User: An arginine stands on a helix of this target, an acylphosphatase from Tropicimonas, a turn away from a glutamate. How do substitutions change an antibody Fv designed against that surface?

Target: MEWDVVKVRVHGRVQGVGYRAWCREEAAVRGLNGWVRNESDGSVTVLIAGPTSTVAEMARLLEHGPSAARVTEVESAHHSGKVAQGFRIEL

Starting Fv: VH: EVQLVESGGGLVQPGGSLRLSCAASGFTFSYYLMHWVRQAPGKGLEWVAYIYIRRGETYYADSVKGRFTISADTSKNTAYLQMNSLRAEDTAVYYCARSLGRIELFYGFFGYWGQGTLVTVSS VL: DIQMTQSPSSLSASVGDRVTITCRASQSIENYLAWYQQKPGKAPKLLIYSTVVLESGVPSRFSGSRSGTDFTLTISSLQPEDFATYYCQQSYDLSSLTFGQGTKVEIK

This is the structural model for those sequences.
Amino acid sequence: MEWDVVKVRVHGRVQGVGYRAWCREEAAVRGLNGWVRNESDGSVTVLIAGPTSTVAEMARLLEHGPSAARVTEVESAHHSGKVAQGFRIEL
Amino acid sequence: EVQLVESGGGLVQPGGSLRLSCAASGFTFSYYLMHWVRQAPGKGLEWVAYIYIRRGETYYADSVKGRFTISADTSKNTAYLQMNSLRAEDTAVYYCARSLGRIELFYGFFGYWGQGTLVTVSS
Amino acid sequence: DIQMTQSPSSLSASVGDRVTITCRASQSIENYLAWYQQKPGKAPKLLIYSTVVLESGVPSRFSGSRSGTDFTLTISSLQPEDFATYYCQQSYDLSSLTFGQGTKVEIK
Repeated sequence: MEWDVVKVRVHGRVQGVGYRAWCREEAAVRGLNGWVRNESDGSVTVLIAGPTSTVAEMARLLEHGPSAARVTEVESAHHSGKVAQGFRIEL
Repeated sequence: EVQLVESGGGLVQPGGSLRLSCAASGFTFSYYLMHWVRQAPGKGLEWVAYIYIRRGETYYADSVKGRFTISADTSKNTAYLQMNSLRAEDTAVYYCARSLGRIELFYGFFGYWGQGTLVTVSS
Repeated sequence: DIQMTQSPSSLSASVGDRVTITCRASQSIENYLAWYQQKPGKAPKLLIYSTVVLESGVPSRFSGSRSGTDFTLTISSLQPEDFATYYCQQSYDLSSLTFGQGTKVEIK
């Protein structure tokens, strides 16, 4: 089973719109590992890990967010190291 | 809505030059890759070049290196393909296409396509 | 270059048939594989990306699968609008993106 890790920083109207709760639910349904966190600059950072095709599907969702969000910019970043099992909201 | 409109195709003699344009709308232009993909009459698809607009990074198929130059003008939301030293085998419909998404995972998937513009290289 | 070998080059089928098209990569490309549909005189349309993920608006009768370097597009019950040419395409090597030669699906 091929495995991928994707880390993105999502900008726009993305805090206070249910982004983190939505992200956890979508990741959990798909069995993805990782986390989501609000950043002090108003952005949201998401780390997802799992089967390559599942990560790809989730990454497309992250570019749009929940219906209340308005994503204006997405930055990708490299992540090295292991990702703990489960998906969580981090503070 | 994402829209891509190619223009600039036409008839040109071998050794000539032509510049294709791809006018884009409905998305933040600078955050995506723009590709050119061509299709010779009755033949399959061939990737030609891409530009990562925000970084100015460009890549070319071996068949066009040194002859074609891809560029973008963010003030006009337009990508360009400058084609020099044209050959008969460059005859094709040229499509511009946007990457599926803004993350590297999606750079090489062609999510949105223009209508194409025909380039005919003939004496 | 990663060569993508598509088969068959053409096939004839009837409405309602199950159709399979295969694409073999000359080396591992993981799941960086897309399928496109193209009708005469039109631009290609993305059907499937990352081997198995349907693009928005694509009917569920289309599916993708992989076994090693062999990739399959399946149409579970062919419809009149599915008569077209289909291309696979690898995005594993971003410096040299390549397509299969195409498979024309024709009405029997």

Advisor: The structures and outcomes here are all computed, and only experiments could confirm them. That pair is target Arg60 and Glu63, with numbering sequential along each chain.

User: The first step puts leucine in place of heavy-chain Arg54, which salt-bridges target Glu73, with glycine for light-chain Ser50 and phenylalanine for Val53, both grazing the helix. What happens?

Advisor: It scores below the starting design. No reliable pose emerges, so the cause is unclear.

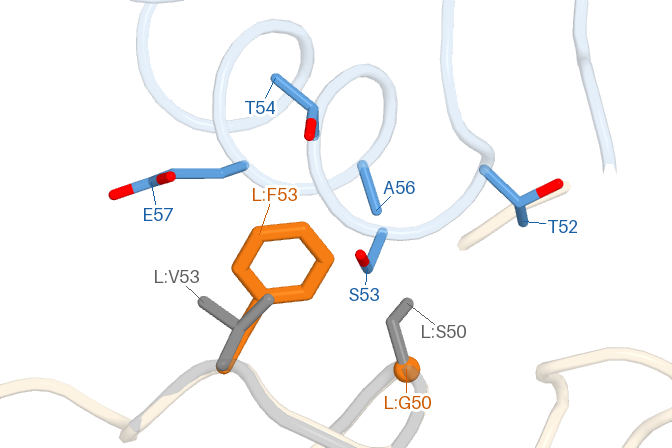
Light-chain Gly50 and Phe53, overlaid on the earlier pose near target Ser53, Ala56 and Glu57, with old side chains gray, new ones orange and target residues blue. Only one of the repeated predictions is pictured each time, with dashes for its possible hydrogen bonds; the text counts only contacts that most of the models share.

User: What about heavy-chain isoleucine in place of Arg54, glutamine for Leu100, which rests against target Arg60, and lysine for Leu105, which brushes target Asp4, Val6 and Ala59?

Advisor: Predicted affinity falls sharply, with no dependable pose. Losing both leucines may cost nonpolar contact.

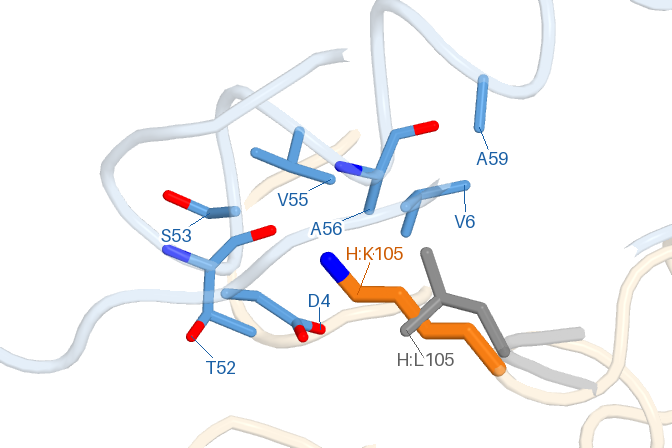
Heavy-chain Lys105, overlaid near target Asp4, Val6 and Ala59.

User: Heavy-chain Arg102 hydrogen-bonds through its backbone to target Glu63, and Ile103 lies against target Val8, Ala59 and Glu63. Suppose they become glutamate and valine, with threonine in place of Leu105?

Advisor: The modelled interaction gets much weaker, and the pose is uncertain. The new glutamate might repel target Glu63.

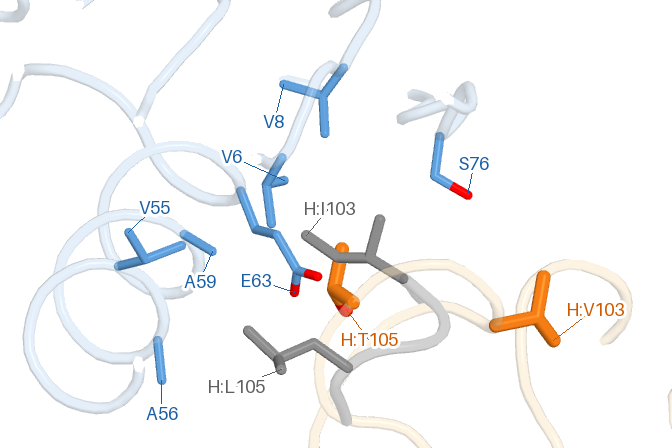
Heavy-chain Val103 and Thr105, overlaid near target Val6, Val8 and Ala59.

User: And light-chain glutamine in place of Glu30 and phenylalanine for both Tyr32 and Glu55? Only Glu55 has a steady contact, a salt bridge to target Arg60.

Advisor: That underperforms badly in silico. The pose is unresolved, but phenylalanine cannot pair with the arginine's charge, a plausible cost.

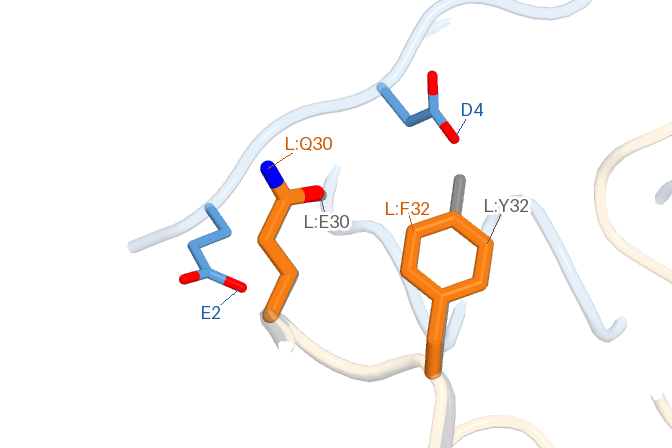
Light-chain Gln30 and Phe32, overlaid near target Glu2 and Asp4.

User: What about glutamate in place of heavy-chain Leu105, with alanine for Gly111, which has no stable contact?

Advisor: It scores far below the start, without a trustworthy pose. An acid may sit poorly beside target Val6 and Asp4.

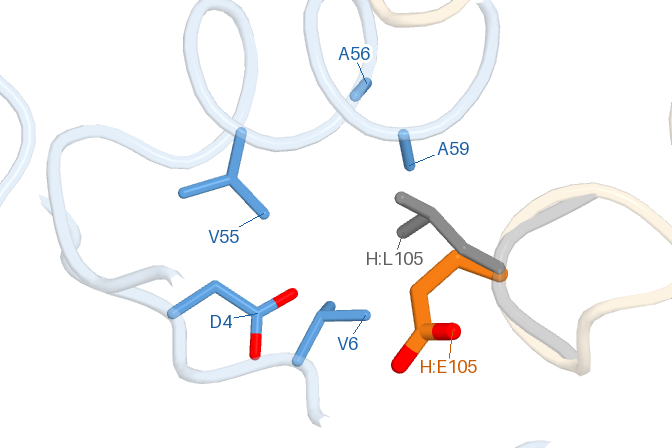
Heavy-chain Glu105, overlaid near target Asp4 and Val6.

User: Next comes proline in place of heavy-chain Glu104, which grazes target Ser76. Arginine replaces the unengaged light-chain Glu30, and phenylalanine replaces light-chain Val52, which skims target Ser53.

Advisor: Predicted affinity rises, making this the best design so far. Light-chain Arg30 meets target Glu2 and hydrogen-bonds to the Trp3 backbone, while light-chain Phe52 settles against target Ser53. Heavy-chain Pro104 still only grazes, but Arg102 gains a salt bridge to target Glu63. Shedding two acids and adding a base probably suits this acidic surface.

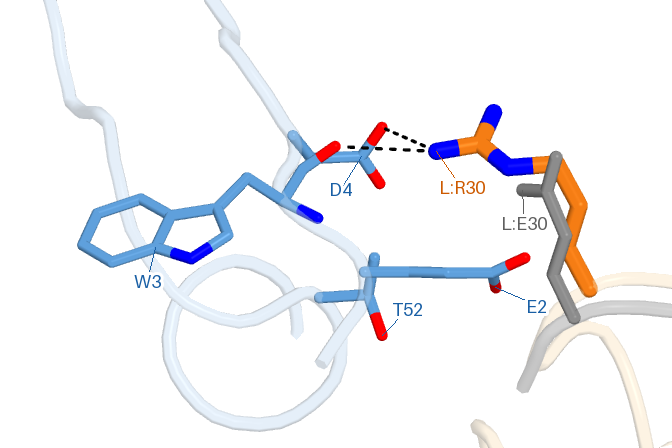
Light-chain Arg30 with target Glu2, Trp3 and Asp4.

User: From there, how about arginine in place of heavy-chain Tyr52, which has no lasting contact, and phenylalanine for Leu105, now against target Ala56?

Advisor: The modelled interaction weakens greatly, leaving no convincing pose. The ring may be too bulky there, though either substitution could be responsible.

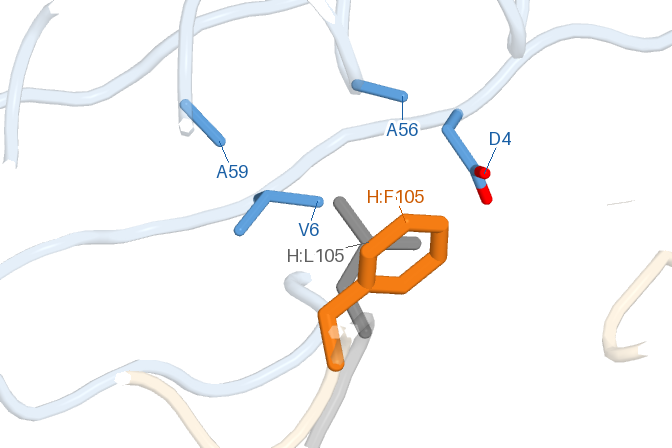
Heavy-chain Phe105 near target Val6, Ala56 and Ala59.

User: Suppose tyrosine goes in place of heavy-chain Gly101, which brushes target Glu63, and threonine replaces both heavy-chain Arg102, bonded to that glutamate, and light-chain Phe52, against target Ser53?

Advisor: This scores far below the best design so far. The pose is unreliable, but threonine presumably lacks the reach and charge that suit target Glu63.

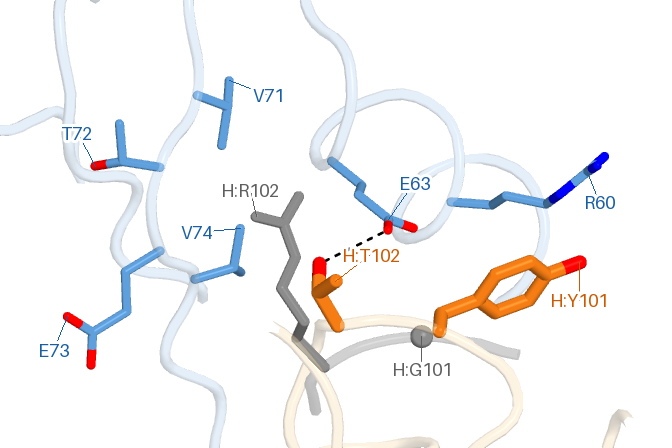
Heavy-chain Tyr101 and Thr102 near target Arg60 and Glu63.

User: Heavy-chain Tyr31 lies against target Thr72 and Glu73. What if it becomes arginine, with threonine in place of Leu100 and lysine for Arg102, the neighbors of target Arg60 and Glu63?

Advisor: Predicted affinity drops steeply, with no settled pose. Lost packing from the tyrosine and leucine is one possible cause.

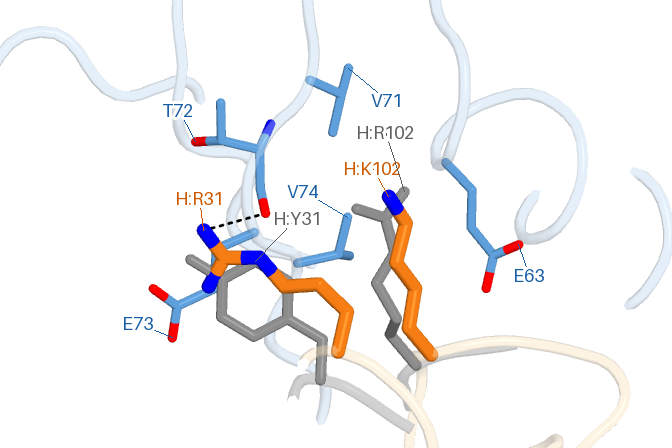
Heavy-chain Arg31 and Lys102 near target Glu63, Thr72 and Glu73.

User: And lysine in place of heavy-chain Arg54, partner of target Glu73, arginine for Gly101 beside target Glu63, and asparagine for light-chain Ser50, which grazes target Ser53 and Ala56?

Advisor: It underperforms heavily in silico, with no clear pose to explain why. The loop may need glycine's small size or flexibility.

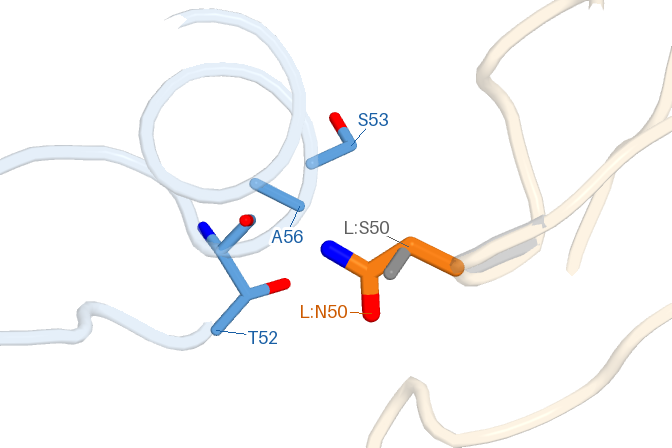
Light-chain Asn50, overlaid near target Thr52, Ser53 and Ala56.

User: What about histidine in place of both light-chain Asn31, now hydrogen-bonded to target Thr52, and Phe52, against target Ser53?

Advisor: The modelled interaction gets stronger, and both are carried forward. The histidines lie against the same partners, without that hydrogen bond. Heavy-chain Phe106 leaves target Ala56, while heavy-chain Arg102 gains hydrogen bonds to the backbone of target Val71 and Thr72, so the benefit may be indirect.

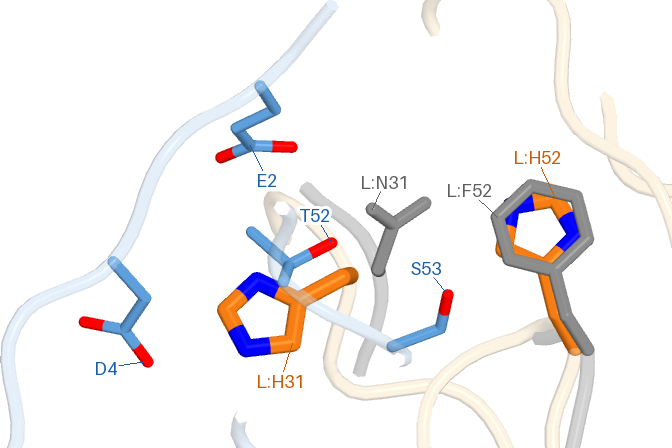
Light-chain His31 and His52 with target Thr52 and Ser53.

User: Now alanine goes in place of heavy-chain Arg54, still paired with target Glu73, and serine replaces Ile103, which contacts target Val8, Glu63, Val74 and Ser76. Light-chain His52, against target Ser53, reverts to phenylalanine.

Advisor: This scores far above the best design so far and replaces it. Heavy-chain Ser103 keeps the backbone bond to target Glu63 and adds one from its hydroxyl. Heavy-chain Ala54 makes no steady contact, but Arg55 takes over target Glu73, while Arg102 loses its salt bridge. Light-chain Phe52 rests on target Glu2 and Thr52. The serine's bond plausibly helps, though its share cannot be separated.

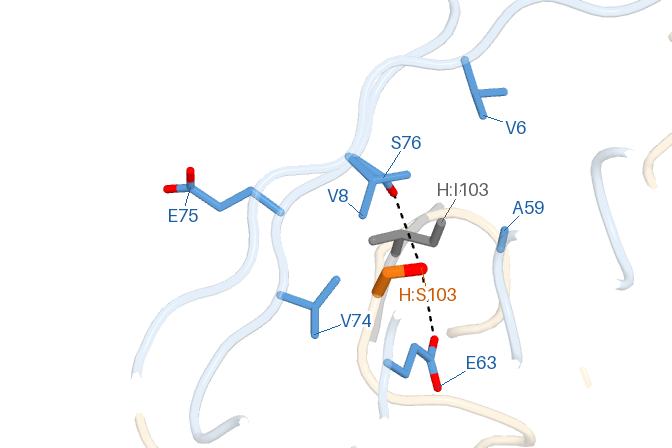
Heavy-chain Ser103 with target Glu63, Val74 and Ser76.

User: What about arginine in place of that serine, and asparagine for heavy-chain Phe106, which covers target Ala56, Ala59, Arg60 and Glu63?

Advisor: Predicted affinity falls a long way, and no firm pose remains. Arginine may crowd the serine's niche, and asparagine probably covers the helix poorly.

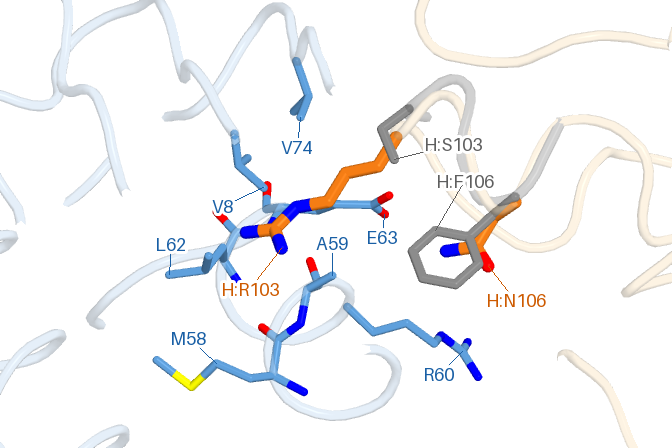
Heavy-chain Arg103 and Asn106, overlaid near target Ala59, Arg60 and Glu63.

User: Suppose the heavy chain takes phenylalanine in place of Leu100, against target Arg60, lysine for Arg102, bonded to target Glu63 and Val71, and tyrosine for Phe106 on the helix?

Advisor: It underperforms in silico. Lys102 keeps both partners, Tyr106 hydrogen-bonds to the backbone of target Ala56, and the Phe100 backbone bonds to target Arg60. However, light-chain Tyr49 and Glu55 lose their bonds to that arginine, which may outweigh the gains.

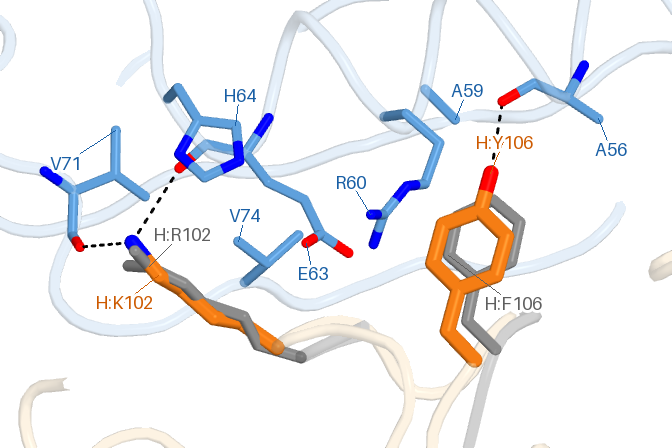
Heavy-chain Lys102 and Tyr106 with target Ala56, Glu63 and Val71.

User: And heavy-chain lysine in place of Arg102 again, with histidine for Tyr52, which grazes target Glu73, and arginine for Pro104, now against target Glu75?

Advisor: Predicted affinity rises, and all three stay. Lys102 hydrogen-bonds to the backbone of target Glu63 and Val71 and lies against Val74. Heavy-chain His52 has no steady contact and Arg104 only brushes target Ser76, so the contacts explain little, though added positive charge may help. The earlier losses with this lysine may reflect its companion substitutions.

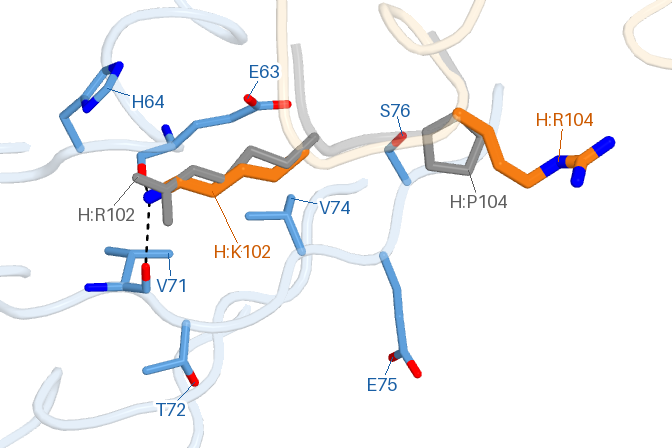
Heavy-chain Lys102 and Arg104 near target Glu63, Val71, Val74 and Ser76.

User: What about tyrosine in place of heavy-chain Leu100, against target Arg60, and asparagine for Leu105, now against target Ser76?

Advisor: The modelled interaction gets much weaker. Asn105 hydrogen-bonds to target Ser76, but heavy-chain Ser103 stops doing so. The Tyr100 backbone bonds to target Arg60 while light-chain Glu55 loses its salt bridge, as happened with phenylalanine, suggesting that a ring here disturbs the pairing.

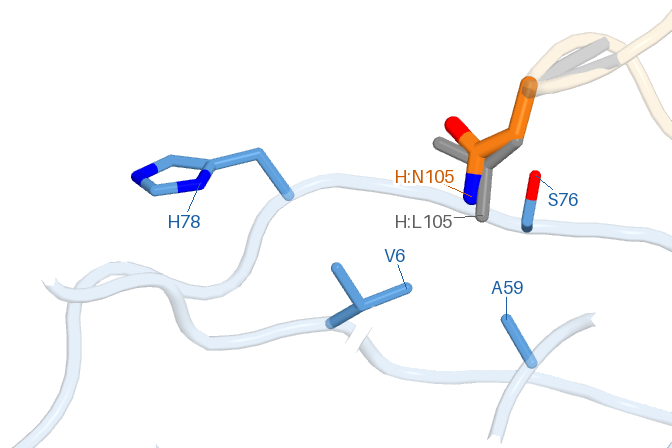
Heavy-chain Asn105 with target Val6, Ser76 and His78.

User: Which design comes out best, and what does this target want?

Advisor: The best has heavy-chain His52, Ala54, Lys102, Ser103 and Arg104, with light-chain Arg30, His31 and Phe52. It far outperforms the start in silico, with a confidently predicted interface.

Final Fv: VH: EVQLVESGGGLVQPGGSLRLSCAASGFTFSYYLMHWVRQAPGKGLEWVAYIHIARGETYYADSVKGRFTISADTSKNTAYLQMNSLRAEDTAVYYCARSLGKSRLFYGFFGYWGQGTLVTVSS VL: DIQMTQSPSSLSASVGDRVTITCRASQSIRHYLAWYQQKPGKAPKLLIYSTFVLESGVPSRFSGSRSGTDFTLTISSLQPEDFATYYCQQSYDLSSLTFGQGTKVEIK

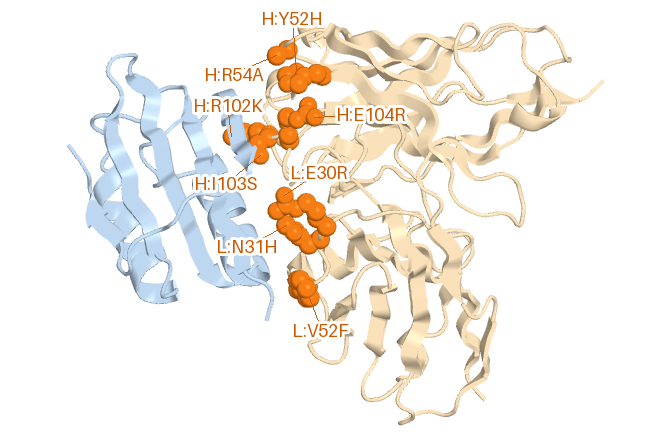
The final complex, target pale blue and binder pale orange, with changed side chains as orange spheres.

The predictions favor surrounding target Arg60 with heavy-chain Leu100 and Phe106 and light-chain Tyr49 and Glu55, which combine packing with polar bonds. Around target Glu63, they favor a long basic side chain at heavy-chain 102 and a small hydroxyl at 103. Arginines suit the outlying acids: heavy-chain Arg55 pairs with target Glu73, and light-chain Arg30 and Arg66 with target Asp4 and Glu2. Rings at light-chain 31 and 52 cover target Thr52.

Because substitutions came in groups, individual blame is tentative. Still, the predictions favor keeping heavy-chain Leu100, Gly101 and Leu105, and avoiding an acid near target Glu63 or anything that breaks the salt bridge to target Arg60.